Biochemist: The target is a STAS/SEC14 domain-containing protein from Alteromonadaceae: MTDYQRVHGSVSIELQDRILILHAEGPANADLIQQYQHDVKHYRELLRGKPWGNLVVFYNEPLFPPDARELMYQSIQRSRESGMVAVAVVLSDVNSPLTVRHFWDAIYTHVDMPHDFFDSQDQACEWLKTFL

The starting nanobody, numbered sequentially, is: QVQLVESGGGLVQSGDSLRLSCTASGRTYILNDMGWYRQAPGKRRELVADIKTNGKTLYADSVKGRFTISRDNTKDTVYLQMNSLKPEDTAVYYCNAFSPKENKEYWGKGTQVTVSS

Co-folded model of the target and the binder:
């Protein structure tokens, strides 16, 4: 009997005031993105109606195949509709930082999402506060 | 297909404890998490607690420190231990499970929890 592949990678979510902090570890697949969309609904409803910022800390290889790209665009659009105004990215213990940076810069740029990359969570948080 | 059956609801007094259980049956291997939502009259259904197959948990802020979710992997059953109950916890509690591959939520029929002051 063949075990079916389920979720690859992980995303943990915490909320500090109006900054939603994600710790995302790759490798990822479409199932992870759909699981994240299910998990994040609670926070989108709590934050709806006022601006909020997304702080994403990436680990390992937070990449996914091209066929999951549309799912990520849709996820970002749903967060934007709930009030997300900017995304700050921190690469922590990432195997291929330049590749990961290019990958996510392309994702956020495609959906016109204000974003930037930072060396630390503190710097990312300070930048996000300028939008709130 | 997956079916979820809750049990353990009831009427208790403020400060009491209650334990809910939910058993999944059917194609349970497609589920990545199981958990609890609740809905009080006139309010939206809200997350209470969630537990993934890898053991990671998530709690609503309003229940942190008072409620504990756990699972028995061998029985496809999750439990919600609710301590220090308050009248504000009065709601119908629904078991929920999610299949990321199907992008589909499964729901139980709910069990009433009523906390009197």
């Amino acid at each position: 009997m063949t075990d079916y592949q389920r979720v690859h990678g992980s995303v943990s979510i915490e909320l500090q005031d109006r900054i939603l902090i994600l710790h995302a570890e790759g490798p990822a697949n479409a199932d992870l993105i759909q699981q994240y969309q299910h998990d994040v609904k609670h926070y989108r409803e709590l934050l709806r109606g006022k601006p909020w910022g997304n702080l994403v800390v990436f680990y390992n290889e937070p990449l996914f195949p091209p066929d999951a790209r549309e799912l990520m665009y849709q996820s970002i659009q749903r967060s934007r509709e709930s009030g997300m105004v900017a995304v700050a990215v921190v690469l922590s213990d990432v195997n291929s930082p330049l590749t990961v940076r290019h990958f996510w810069d392309a994702i956020y740029t495609h959906v016109d999402m204000p974003h930037d990359f930072f060396d630390s969570q503190d710097q990312a948080c300070e930048w996000l506060k300028t939008f709130l | 297909q997956v079916q979820l059956v809750e049990s353990g609801g009831g009427l208790v007094q403020s400060g009491d404890s209650l334990r809910l259980s939910c058993t999944a049956s059917g194609r349970t291997y497609i589920l990545n998490d199981m958990g609890w939502y609740r809905q009080a009259p006139g309010k939206r259904r809200e997350l209470v607690a969630d537990i993934k197959t890898n053991g990671k948990t998530l709690y609503a802020d309003s229940v942190k420190g008072r409620f504990t979710i756990s699972r028995d992997n061998t029985k496809d059953t999750v439990y919600l231990q609710m301590n220090s109950l308050k009248p504000e916890d009065t709601a119908v509690y629904y078991c929920n499970a999610f299949s990321p591959k199907e992008n589909k939520e499964y729901w139980g029929k709910g069990t009433q929890v009523t906390v009197s002051s």

Structural biologist: Every structure and outcome here is computed, and none has experimental confirmation.

Biochemist: Is the Lys52Arg mutant predicted to bind less or more avidly than the starting nanobody?

Structural biologist: Far less avidly. Lys52, in CDR2, forms a salt bridge with the target's Asp39, while the mutant has no reliable placement. Arginine keeps the charge, so its longer reach and broader tip may be the problem.

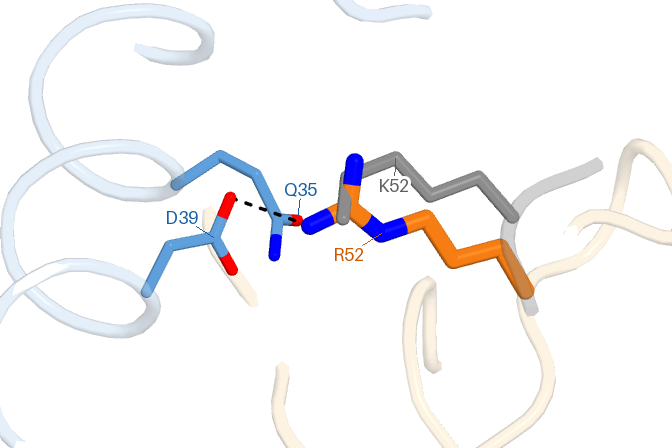
Lys52Arg beside the target's Gln35 and Asp39, with the old side chain gray, the new one orange and target residues blue. Dashes in these pictures mark polar contacts in a single prediction; the description keeps to bonds found in a majority of the models.

Biochemist: Do Tyr29Phe and Asp33Phe, both in CDR1, leave predicted binding intact?

Structural biologist: No, they impair it severely, leaving the complex uncertain. Tyr29 has no consistent contact, but Asp33 hydrogen-bonds to the target's Gln35, despite lying near the like-charged Asp39. A phenyl ring cannot make that bond, though either edit could be responsible.

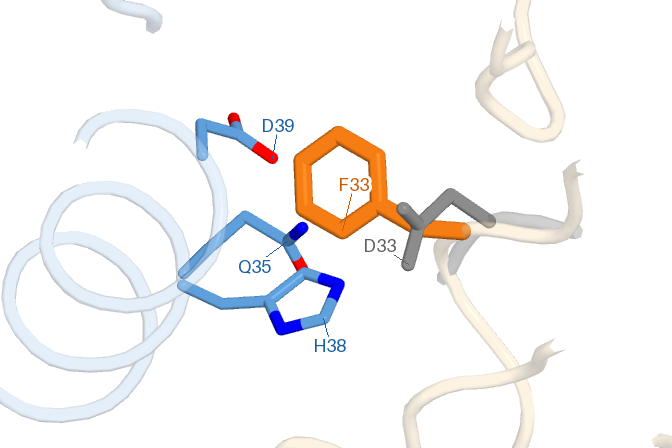
Asp33Phe overlaid on the earlier pose, with the target's Gln35, His38 and Asp39.

Biochemist: Is modelled binding worse or better with Pro100Ser and Asn103Glu in CDR3?

Structural biologist: Much worse. Pro100 rests against the target's Asp31 and Gln35, and Asn103 against its Gln34. The mutant finds no convincing position. Serine may loosen the loop, or glutamate may bring unwelcome charge.

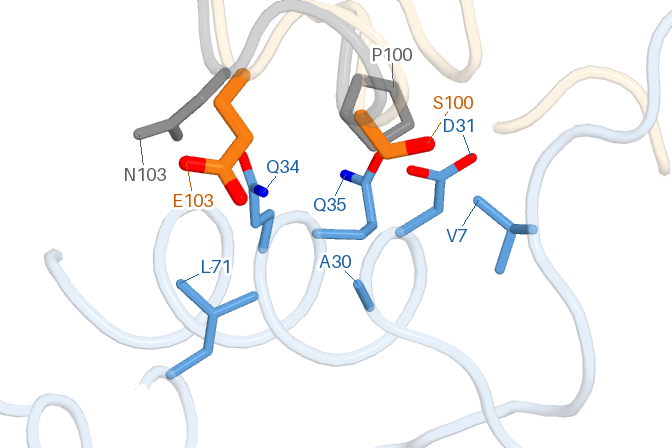
Pro100Ser and Asn103Glu overlaid on the earlier pose, with target residues including Asp31, Gln34 and Gln35.

Biochemist: With Asp33Glu and Asn103Leu, should we expect less or more avid binding?

Structural biologist: Far less, with no trustworthy pose. Glutamate might push negative charge closer to the target's Asp39, while leucine puts a hydrocarbon beside its polar Gln34. Their effects cannot be separated.

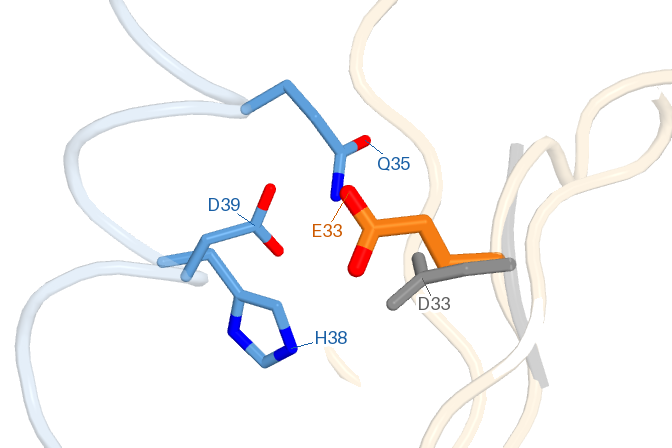
Asp33Glu overlaid on the earlier pose, with the target's Gln35, His38 and Asp39.

Biochemist: Does predicted binding survive Leu31Glu in CDR1 with Glu102Asn in CDR3?

Structural biologist: No, it suffers badly. Neither original residue touches the target consistently, yet the mutant cannot be placed with confidence. The contacts don't explain it.

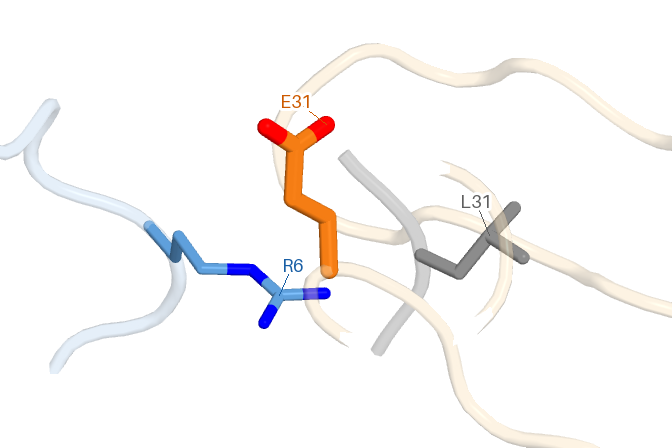
Leu31Glu overlaid on the earlier pose, with the target's Arg6.

Biochemist: Is the prediction worse or better with Ile30Ser in CDR1 and Lys104Glu in CDR3?

Structural biologist: Better. Neither position makes a lasting contact before or after, and the binder's Glu105 even loses its hydrogen bond to the target's His38, so the contacts don't account for the gain. This mutant replaces the starting nanobody as the incumbent.

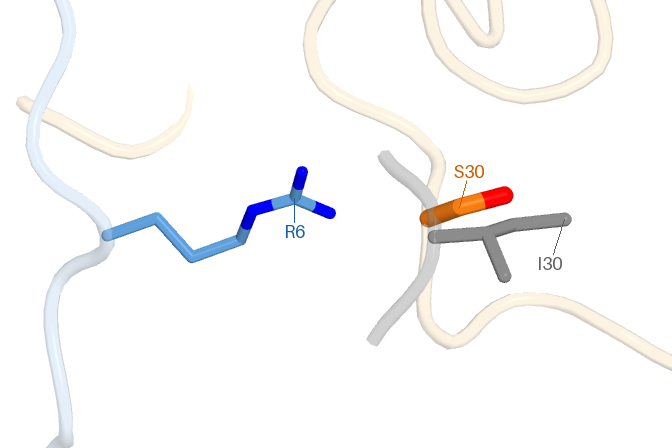
Ile30Ser, with the target's Arg6.

Biochemist: Is Lys101Arg predicted to bind less or more avidly than that incumbent?

Structural biologist: Less avidly. Lys101, in CDR3, only grazes the target's Asp31. Arginine lands near the target's Arg6 without pairing with Asp31, so repulsion may go uncompensated. The binder's Leu58 gains contact with the target's Tyr43, but the incumbent stands.

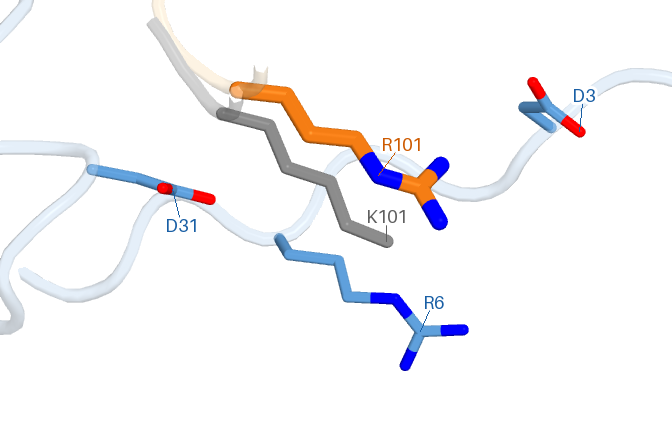
Lys101Arg, with the target's Asp3, Arg6 and Asp31.

Biochemist: Do Lys101Ser and Glu105Met leave modelled binding intact?

Structural biologist: No, they weaken it greatly, and the pose becomes unreliable. Glu105, in CDR3, lies against the target's His38 and forms a salt bridge with its Lys41. Methionine cannot supply that charge, a plausible cost, although the serine may contribute.

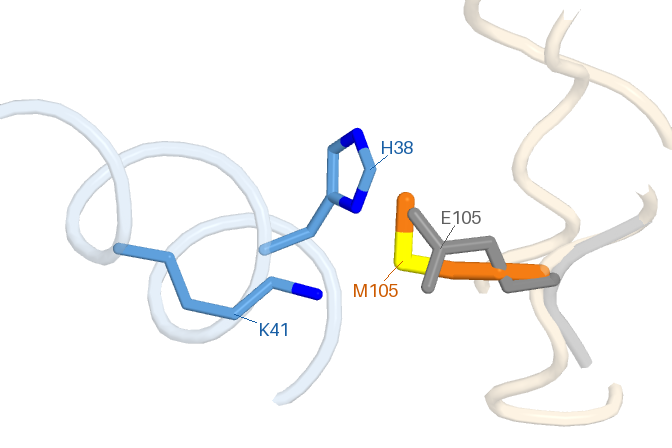
Glu105Met overlaid on the earlier pose, with the target's His38 and Lys41.

Biochemist: Is computed binding worse or better with Asp33Glu, Phe98Leu and Pro100Val?

Structural biologist: Far worse, with no dependable arrangement. Phe98, in CDR3, lies across the target's Gln34, Gln35 and His38, and Pro100 meets Gln35. This mutant gives up both rings and lengthens the acid near the target's Asp39, so no single edit takes the blame.

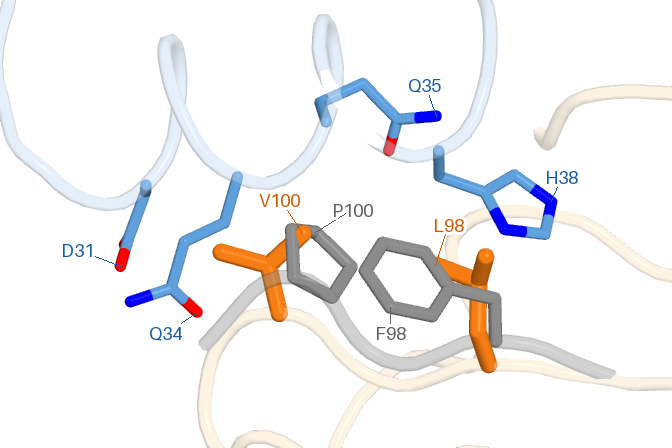
Pro100Val and Phe98Leu overlaid on the earlier pose, with the target's Asp31, Gln34, Gln35 and His38.

Biochemist: Do Asp33Ser, Lys56Gln and Lys101Arg together make predicted binding less or more avid?

Structural biologist: More avid, and all are carried forward in the new incumbent. Ser33 keeps the hydrogen bond to the target's Gln35 while removing a negative charge near its Asp39. In CDR2, Lys56 only brushes the target's Val11 and Ser12, whereas Gln56 hydrogen-bonds to the Val11 backbone. Arg101 now leans on the target's Asp31 and forms a salt bridge with it, so its value seems to depend on context.

Elsewhere, the binder's Asn32 and Lys52 gain contact with the target's Val7 and Gln35, respectively, although the binder's Asp50 comes near the like-charged Asp39. Credit belongs to the combination.

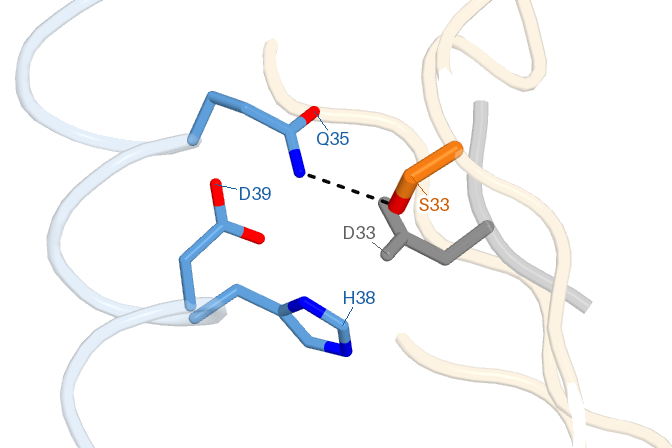
Asp33Ser, with the target's Gln35, His38 and Asp39.

Biochemist: Does Glu105Lys leave predicted binding intact?

Structural biologist: No, it impairs it sharply. In the incumbent, Glu105 touches and hydrogen-bonds to the target's His38 and pairs with its Lys41. Lysine still touches His38 but loses the bond and sets a positive charge beside Lys41. The binder shifts, and its Asn96 also loses a hydrogen bond to His38. Together with the methionine mutant, this suggests the site prefers an acid.

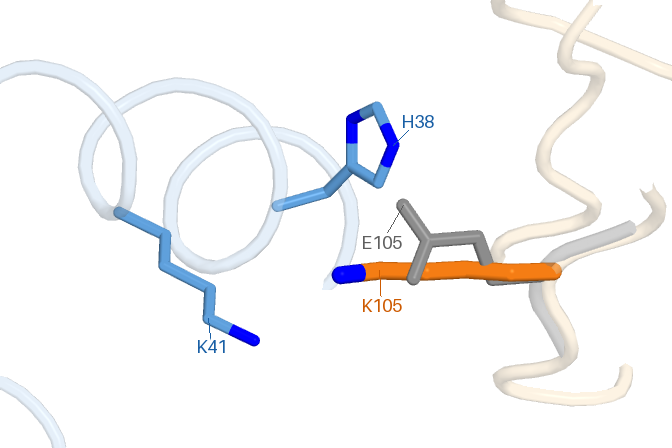
Glu105Lys, with the target's His38 and Lys41.

Biochemist: Is modelled binding worse or better with Phe98Leu alone?

Structural biologist: Much worse, and no credible pose remains. Leucine is hydrophobic too, but probably lacks the broad, flat face that phenylalanine lays over the target's Gln34, Gln35 and His38.

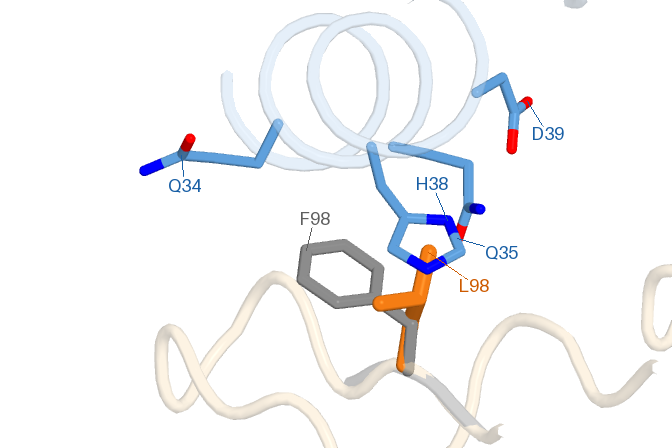
Phe98Leu overlaid on the earlier pose, with the target's Gln34, Gln35, His38 and Asp39.

Biochemist: Would Phe98Tyr be expected to bind less or more avidly than the incumbent?

Structural biologist: About equally, so Phe98 stays. Tyrosine covers the same target residues and adds a hydrogen bond to the Gln34 backbone, while the binder's Asn96 loses its bond to the target's His38. The aromatic ring seems to be what matters.

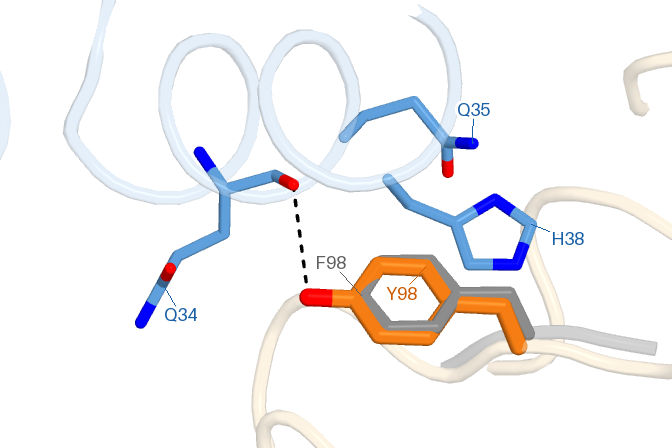
Phe98Tyr, with the target's Gln34, Gln35 and His38.

Biochemist: Does Asn103Tyr preserve predicted binding?

Structural biologist: Yes, essentially untouched. Tyrosine keeps asparagine's contact with the target's Gln34 and adds a hydrogen bond to its Arg78, which may gain little over bonding to water. The incumbent keeps Asn103.

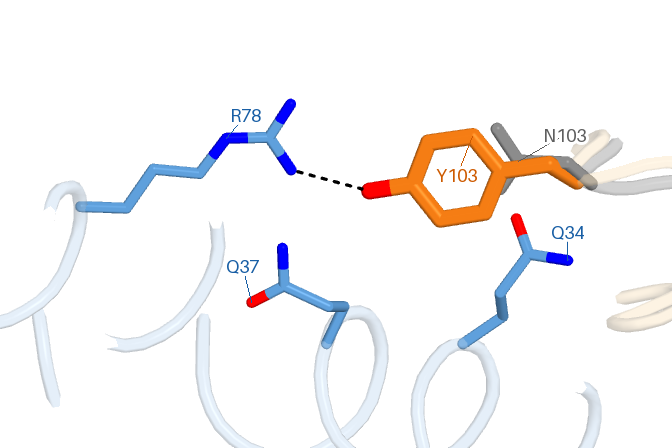
Asn103Tyr, with the target's Gln34, Gln37 and Arg78.

Biochemist: Is computed binding worse or better with Tyr29Trp and Leu58Phe?

Structural biologist: Neither; it is about the same, and the incumbent stays. Trp29 skims the target's Arg6, where tyrosine has no regular contact. In CDR2, Phe58 sits against the target's Tyr43, as leucine does. The extra bulk appears to add little.

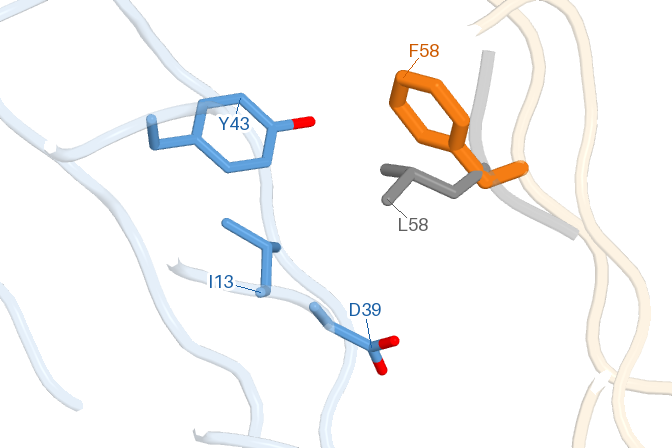
Leu58Phe, with the target's Ile13, Asp39 and Tyr43.

Biochemist: Is Leu58Ile predicted to bind less or more avidly than the incumbent?

Structural biologist: More avidly, so it is kept. Isoleucine retains the contact with the target's Tyr43 and also touches its Asp39. It matches leucine in size but branches nearer the backbone, which probably fits this surface more closely.

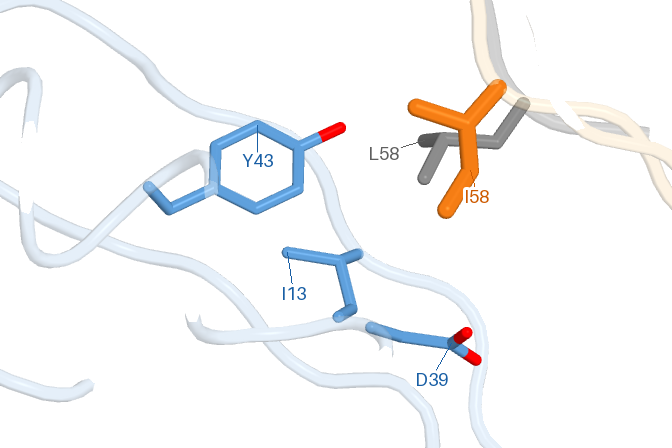
Leu58Ile, with the target's Ile13, Asp39 and Tyr43.

Biochemist: Which design is best overall?

Structural biologist: That last mutant, carrying Ile30Ser, Asp33Ser, Lys56Gln, Leu58Ile, Lys101Arg and Lys104Glu. It has a confidently modelled interface and is predicted to bind far better than the starting nanobody.

Its sequence is: QVQLVESGGGLVQSGDSLRLSCTASGRTYSLNSMGWYRQAPGKRRELVADIKTNGQTIYADSVKGRFTISRDNTKDTVYLQMNSLKPEDTAVYYCNAFSPRENEEYWGKGTQVTVSS

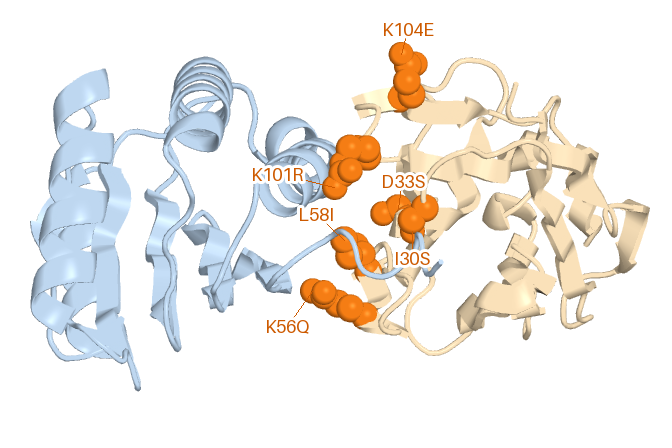
The whole final complex, with the target pale blue, the binder pale orange and side chains that differ from the start as orange spheres.

Biochemist: What does this target want from a binder?

Structural biologist: The predictions favor covering its helical face around Gln34, Gln35, His38 and Asp39. On the binder, that means an aromatic ring at 98, lysine at 52 to pair with Asp39, and glutamate at 105 to bond with His38, although its salt bridge to the target's Lys41 is absent from the final model. Isoleucine suits 58, against the target's Asp39 and Tyr43.

As a group, the predictions favor a small neutral hydrogen-bonding residue at 33, glutamine at 56 for the target's Val11 backbone, and arginine at 101, provided it can reach the target's Asp31 to offset the nearby Arg6. Ser30 and Glu104 are favored as a pair, with Ser30 finally touching the target's Tyr4. The binder's Asn32 and Pro100 meet the target's Gln35, while framework residues Arg44 and Leu47, never varied, engage its Glu45 and His42.

The predictions argue against arginine at 52, leucine at 98 and lysine at 105. Larger residues at 33 and replacements for Pro100 fare badly too, though only tested alongside other edits. An extra hydrogen bond, as tyrosine offers at 98 or 103, brings no predicted gain by itself.